# Binding a Shallowly Armed Surface: A Nanobody Against a Spore Coat Protein U Domain

How can a binder hold on to a surface rich in serine, threonine and glycine? Such residues offer little hydrocarbon to bury, and their hydroxyls and exposed backbone groups already have good hydrogen-bonding partners in water. That was the problem posed by this site on a Spore coat protein U domain-containing protein from Chitinophagaceae, where strands and loops mixed small residues with scattered aliphatic ones.

Target sequence: MKKVLLAAFALIATYGIADANVMTVQNLTACTYTLSTSTGQILTAPPGLSTFTSTGSLHFVATKVVYNFGVFPETTLGVGLGSPYANTMGQTTPPCLVGTTYYTGSWSQASPTANATLVIF

Starting nanobody (VHH): QLQLVESGGGLVQAGGSMRLSCAASGSISGYNMGWHRQAPGKQRELVAAIDGDSTLYDDSVKGRFTISRDNTKNTVYLQMNSLKVEDTAVYYCARGDYKRYLIWDYWGQGTQVTVSS

Modelled complex:
């Protein structure tokens, strides 16, 4: 099991001007999701394009993508560096999905400090 | 279903110290554990994380806060020293998925820390 990511964060935090990174979210579904990010932020991603900036000195590197946040039953997936693809197959189908019973998340990021792209489809 | 319960918060004078505890109802061994905080009017932010022997800290707390864990007690700690008024927040414990990079699956209810001048 690799623990490289926590060590990489510590190394990066000591060398840069500790700038935020940007997560661009392309939500191609008709659902609105809650993003519970690696930075601890709770964000809302409605259908279409959204952009978010990380808080503190740490960066976006992963998120949960949650439908019906805080309301049973939730539907959820997690994606990020080290786990760039996931889907919600087998979970409760959000009623806002069209033509499918699950949604998929795809995470793209060049390095732990780079801007990230999340596609939800 | 894993439960996380924070304790140890309260009122403390600036310059003081406080230790938070997070008791888990199941194993924390092999998982990322983290402390987050949410100050009034601000977004929640990661403060510290621990995975095995590796630790990660926000720059605002480096040298003042120490995350640690006791796997035999399924408990995570945050030792907070040299407290400042800006450390006032609700502090949340979280457990991530060991196999997924910093994806926080479980959260506690939070404990209030208030630092007075």
């Amino acid at each position: 099991m690799k623990k490289v990511l926590l060590a990489a964060f510590a190394l990066i935090a000591t060398y840069g001007i500790a700038d935020a990174n940007v997560m661009t979210v392309q939500n191609l579904t008709a659902c609105t999701y809650t993003l519970s990010t690696s930075t601890g932020q709770i964000l809302t991603a409605p259908p279409g394009l959204s952009t978010f900036t990380s808080t503190g000195s740490l960066h976006f590197v992963a998120t949960k993508v949650v439908y019906n946040f805080g309301v049973f039953p939730e539907t959820t997936l997690g994606v990020g560096l080290g786990s760039p693809y996931a889907n919600t197959m087998g979970q409760t189908t959000p009623p806002c999905l069209v033509g499918t019973t699950y949604y998929t998340g795809s995470w793209s990021q060049a390095s732990p400090t780079a801007n990230a792209t999340l596609v939800i489809f | 279903q894993l439960q996380l319960v924070e304790s140890g918060g309260g009122l403390v004078q600036a310059g003081g110290s406080m230790r938070l505890s997070c008791a888990a109802s199941g194993s924390i061994s092999g998982y990322n554990m983290g402390w987050h905080r949410q100050a009034p009017g601000k977004q929640r932010e990661l403060v510290a994380a621990i995975d095995g022997d590796s630790t990660l800290y926000d720059d605002s707390v480096k040298g003042r806060f120490t995350i640690s864990r006791d796997n035999t007690k399924n408990t995570v700690y945050l030792q907070m020293n040299s407290l400042k008024v800006e450390d006032t927040a609700v502090y949340y414990c979280a457990r991530g998925d060991y196999k997924r990079y910093l994806i926080w699956d479980y959260w506690g209810q939070g404990t209030q820390v208030t630092v007075s001048s």

No experiment lay behind the structures or the affinity rankings described here; all were computed predictions. Residues are numbered sequentially along each chain, not by an antibody scheme, and belong to the nanobody unless identified as the target's. Each mutant was made from, and compared with, the best design up to that point, called the parent sequence.

## Charged residues of CDR3

The first mutant combined R100V and D105N. R100 had rested against target S83, and D105 had formed a salt bridge with target K64. Predicted affinity increased, and both mutations were carried forward. The pose shifted: V100 still met target S83, N105 only grazed target K64, and I103 gained contact with target T63. An exposed salt bridge often contributes little because both charges must shed water, so better packing may have outweighed its loss. Neither mutation could be credited alone.

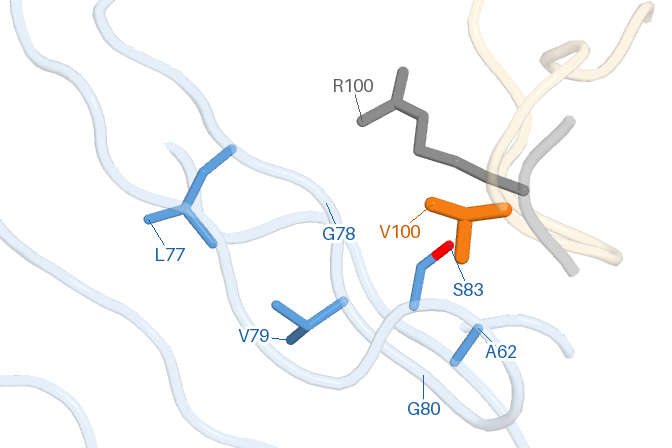
R100V is shown with the old side chain in gray, the new one in orange, and target A62, L77, G78, V79, G80 and S83 in blue. In every panel, a dashed line is a polar contact in that particular model; only those that persist from model to model count as bonds in the text.

## Loops near the target's N-terminus

N32A removed the amide from a CDR1 residue that lightly brushed target K2. The mutant ranked far lower, and N32 stayed. No reliable bound arrangement emerged. So faint a contact did not explain the loss, although the asparagine might have supported the nanobody's own loop structure.

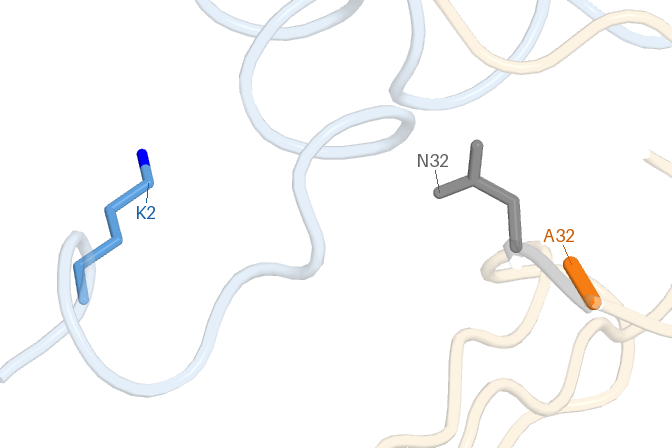
N32A is shown beside target K2.

Y98P, in CDR3, replaced a tyrosine that also just reached target K2. This mutant ranked higher and became the parent sequence. P98 made no lasting contact with the target, so the benefit was probably indirect. Proline restricts backbone rotation, and it may have held the loop nearer its bound shape.

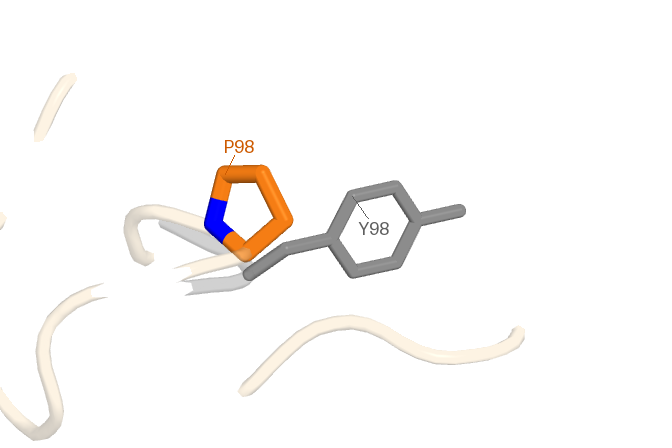
Y98P is shown with no target residue close enough to be drawn.

## CDR2 and CDR3 along target residues 57 to 62

L56R put a charged side chain in CDR2, where leucine had lain against target L58. Predicted affinity decreased sharply, and the mutation was dropped. R56 retained only a glancing contact with target L58. Two leucines can shield each other from water, whereas arginine's guanidinium group favors staying hydrated, which likely made it a poor partner here.

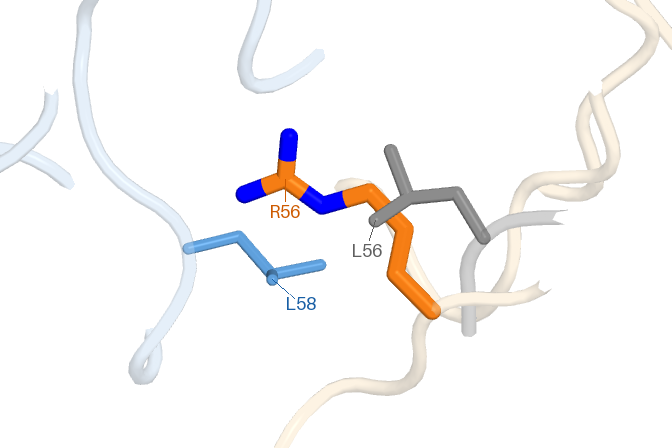
L56R is shown next to target L58.

L102H changed a CDR3 leucine that nestled against target S38 and V61. The result ranked far below the parent sequence, which kept L102. The mutant could not be placed on the target with confidence. A flat, polar imidazole presumably covered the target's valine less well than leucine's branched hydrocarbon did.

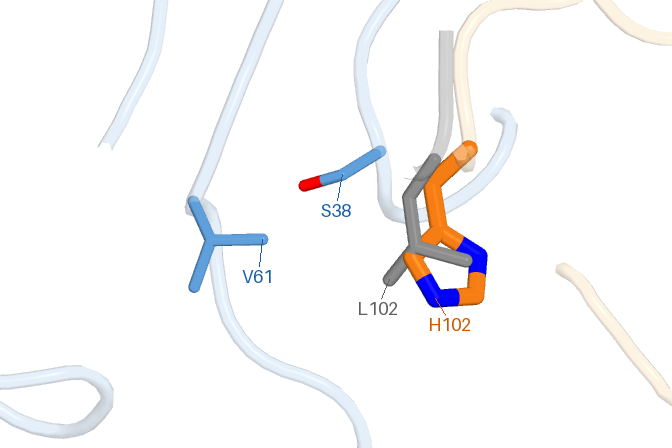
L102H is shown with target S38 and V61.

D58L and Y101M came together. In CDR2, D58 had hydrogen-bonded to the backbone and side chain of target S57, while Y101 of CDR3 by now only skimmed target A62. A large decrease in predicted affinity followed, and neither mutation was kept. The binding geometry became uncertain. Leucine's side chain cannot form hydrogen bonds, which made D58L a plausible cause, but the two effects were not separated.

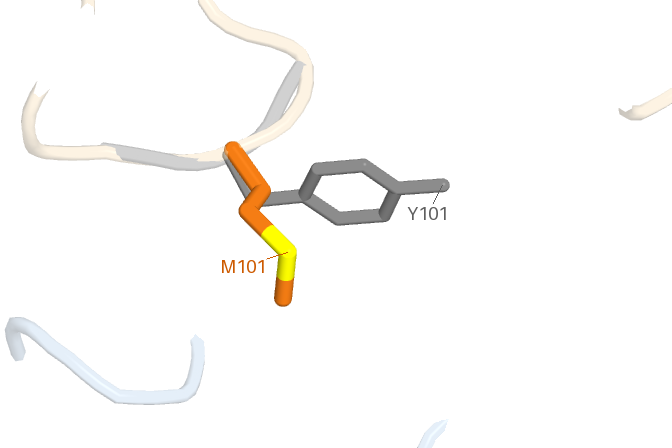
Y101M is laid onto the parent sequence's pose, with no target residue near enough to be drawn.

## CDR3 against the target's strands and the S38 loop

I103L moved a branch in the side chain that contacted target A62, T63, K64 and G78. Predicted affinity increased greatly, and this mutant became the parent sequence. L103 packed against target T63, K64 and G78, but no longer A62. Elsewhere, W104 regained packing against target S38, and framework R44 lost a backbone hydrogen bond to target Q41.

Because isoleucine and leucine are isomers, shape was a likelier explanation than hydrophobicity. Branching farther from the backbone may have let the loop settle more comfortably, though the contacts alone did not account for the size of the gain.

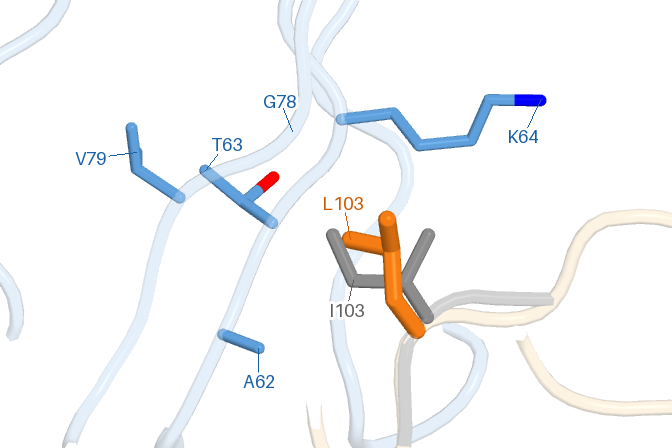
I103L is shown among target A62, T63, K64, G78 and V79.

Y101W was paired with W104R. Y101 had sat at the fringe of target V61 and A62, whereas W104 had both leaned on target S38 and hydrogen-bonded to its backbone. The pair ranked far lower and was discarded. No dependable complex was predicted. Arginine may have failed to reproduce the tryptophan's fit, or the extra bulk at 101 may have disturbed the loop.

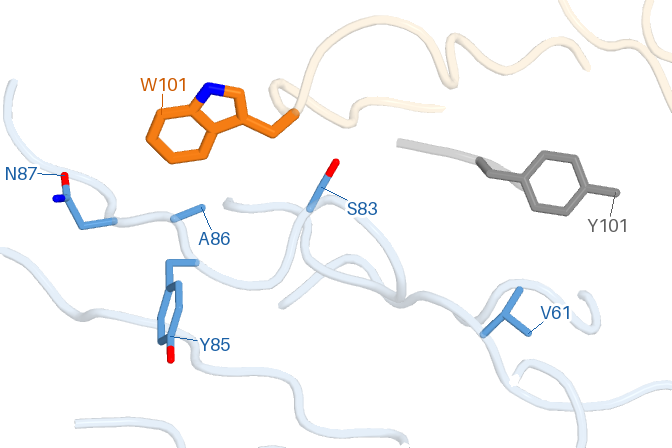
Y101W is laid onto the parent sequence's pose near target V61, S83, Y85, A86 and N87.

W104L changed only that tryptophan, with its packing and hydrogen bond at target S38. Predicted affinity decreased steeply, so W104 remained. The mutant lacked a well-defined binding mode. Indole combines a broad nonpolar face with an NH donor, while leucine is smaller and has no side-chain donor. Hydrophobic character alone was apparently not enough.

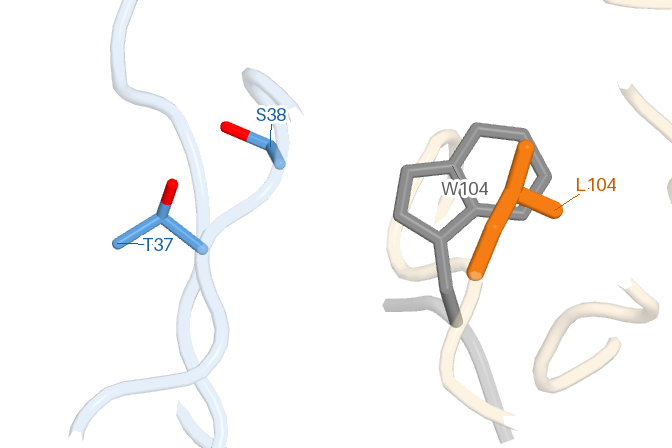
W104L is shown beside target T37 and S38.

## The interface around target S83

V100Y introduced an aromatic ring where valine touched target S83. This mutant ranked much lower, and valine was retained. Its position on the target could not be established. A rigid phenol ring may have been too bulky for the space beside the target's strand at residues 78 to 80, where the original arginine could at least bend.

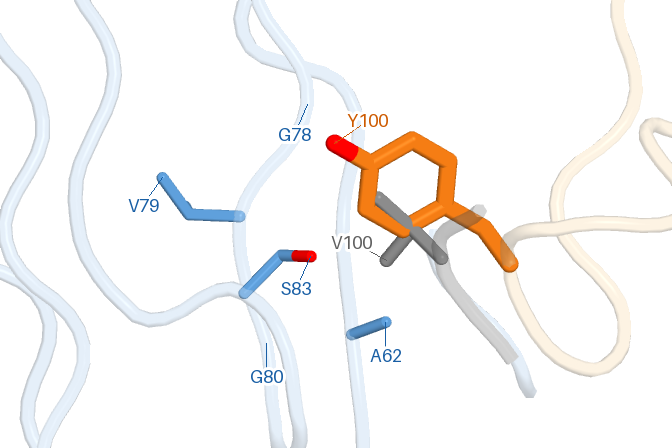
V100Y is shown with target A62, G78, V79, G80 and S83.

V100I added one carbon to the same valine facing target S83. Predicted affinity was essentially unchanged, and the parent sequence kept V100. I100 reached target G78 and V79 as well as S83. There seemed to be room for a slightly larger aliphatic group, but wider contact did not bring a higher rank.

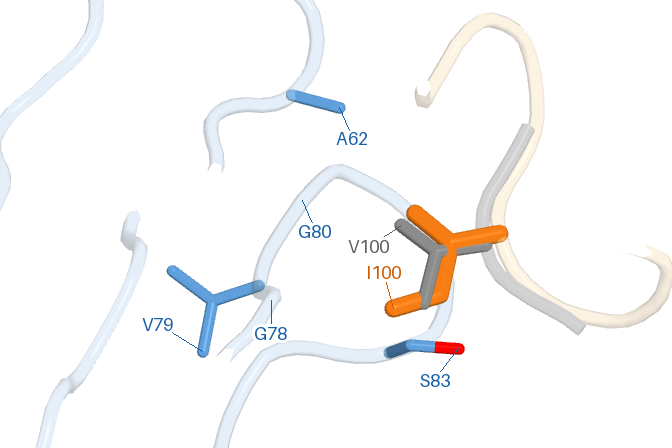
V100I is shown with target A62, G78, V79, G80 and S83.

Another mutant joined D58T to V100Y. D58 had hydrogen-bonded to target S57 and now also lay against target L58, while V100 met target S83. The combination ranked far lower and was set aside. It yielded no trustworthy pose. Threonine's shorter reach might have broken the hydrogen bonds, but V100Y had caused a large decrease by itself, so little could be inferred about D58T.

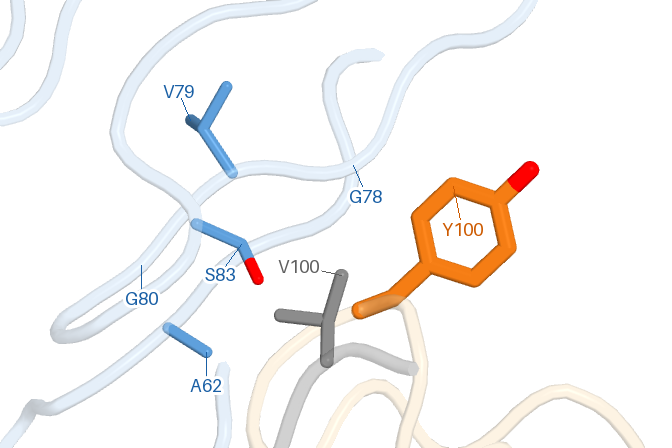
V100Y from this double mutant is laid onto the parent sequence's pose near target A62, G78, V79, G80 and S83.

## CDR3 residues 102 to 104

L103W enlarged the residue that sat against target T63, K64 and G78. Predicted affinity decreased markedly, leaving L103 in place. W103 still contacted target K64 and G78 but lost T63. The indole probably could not settle against these strands as the compact leucine had.

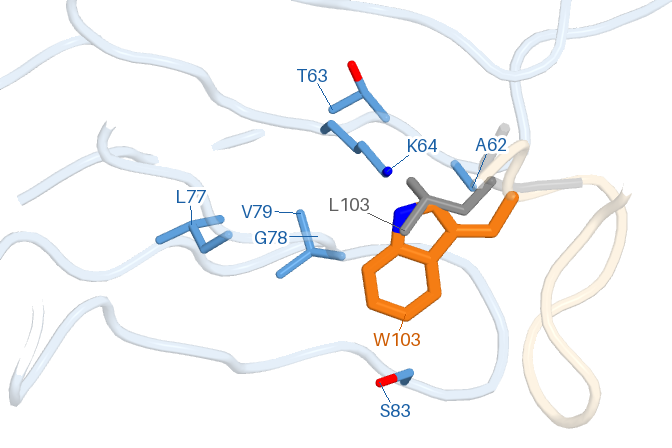
L103W is shown among target A62, T63, K64, L77, G78, V79 and S83.

L102H was then made in the parent sequence carrying L103, where L102 still rested on target S38 and V61. Once again it ranked far lower and was not kept. The bound orientation was again unresolved. The repeated result suggested that histidine suited this spot poorly whichever isomer occupied position 103.

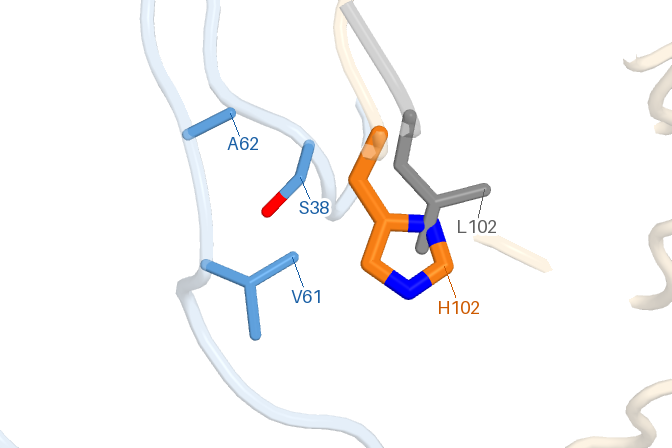
L102H is laid onto the parent sequence's pose beside target S38, V61 and A62.

Y57I and L102I were introduced together. Y57 of CDR2 had made marginal contact with target L58, and L102 had covered target S38 and V61. There was a large decrease in predicted affinity, and the parent sequence stood. No convincing complex formed in the prediction. Branching next to the backbone may have spoiled the fit at 102, but the loss of Y57 could also have unsettled CDR2.

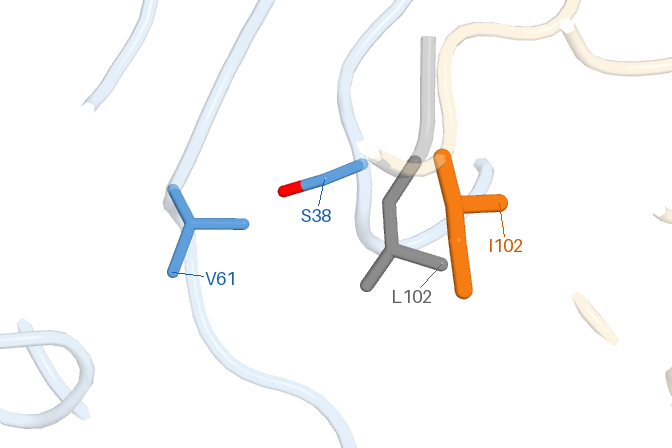
L102I is shown with target S38 and V61.

L103Y and W104D altered neighboring residues: the leucine against target T63, K64 and G78, and the tryptophan that packed and hydrogen-bonded at target S38. This mutant ranked far below the parent sequence, and neither mutation was adopted. Its placement was too uncertain for contacts to be read. Both mutations may have contributed, since an aromatic ring at 103 and the removal of indole at 104 had each been unfavorable separately.

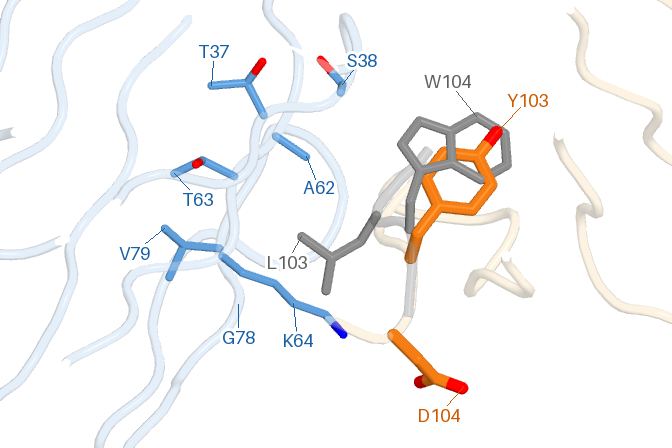
L103Y and W104D are shown with target T37, S38, A62, T63, K64, G78 and V79.

## The whole interface

The best design overall was the I103L mutant, which also carried Y98P, R100V and D105N. It ranked far higher than the starting nanobody, and its interface was predicted with confidence.

Final sequence: QLQLVESGGGLVQAGGSMRLSCAASGSISGYNMGWHRQAPGKQRELVAAIDGDSTLYDDSVKGRFTISRDNTKNTVYLQMNSLKVEDTAVYYCARGDPKVYLLWNYWGQGTQVTVSS

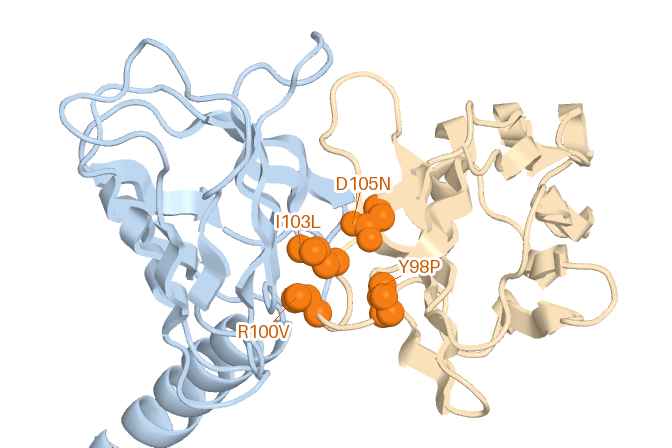
The whole final complex is shown with the target in pale blue, the binder in pale orange, and the side chains that differ from the start as orange spheres.

In the modelled complex, the framework and CDR2 supplied most of the hydrogen bonding, much of it to the target's backbone. Q43 bonded to target Q41, R44 to the backbone of target G40, and the backbone of L46 to that of target T39. The side chain of D58 and the backbone of D59 engaged target S57. Of these residues only D58 was mutated, and never alone, so the case for keeping them rested mainly on their contacts.

For packing, the predictions favored leucine at 56 against target L58, leucine at 102 against target S38 and V61, and leucine over isoleucine at 103 against target T63, K64 and G78. Position 104 was best served by tryptophan, which offered target S38 both a ring and a hydrogen bond, and position 100 by valine or isoleucine. Asparagine at 32 and proline at 98 were favored despite little or no direct contact, while the salt bridge from 105 was dispensable, at least alongside R100V.

The predictions disfavored arginine at 56, histidine at 102, aromatic bulk at 100 or 103, and each tested replacement of N32 or W104. Overall, they favored compact, closely fitted aliphatic side chains beside that tryptophan, with polar groups placed to meet the target's exposed backbone.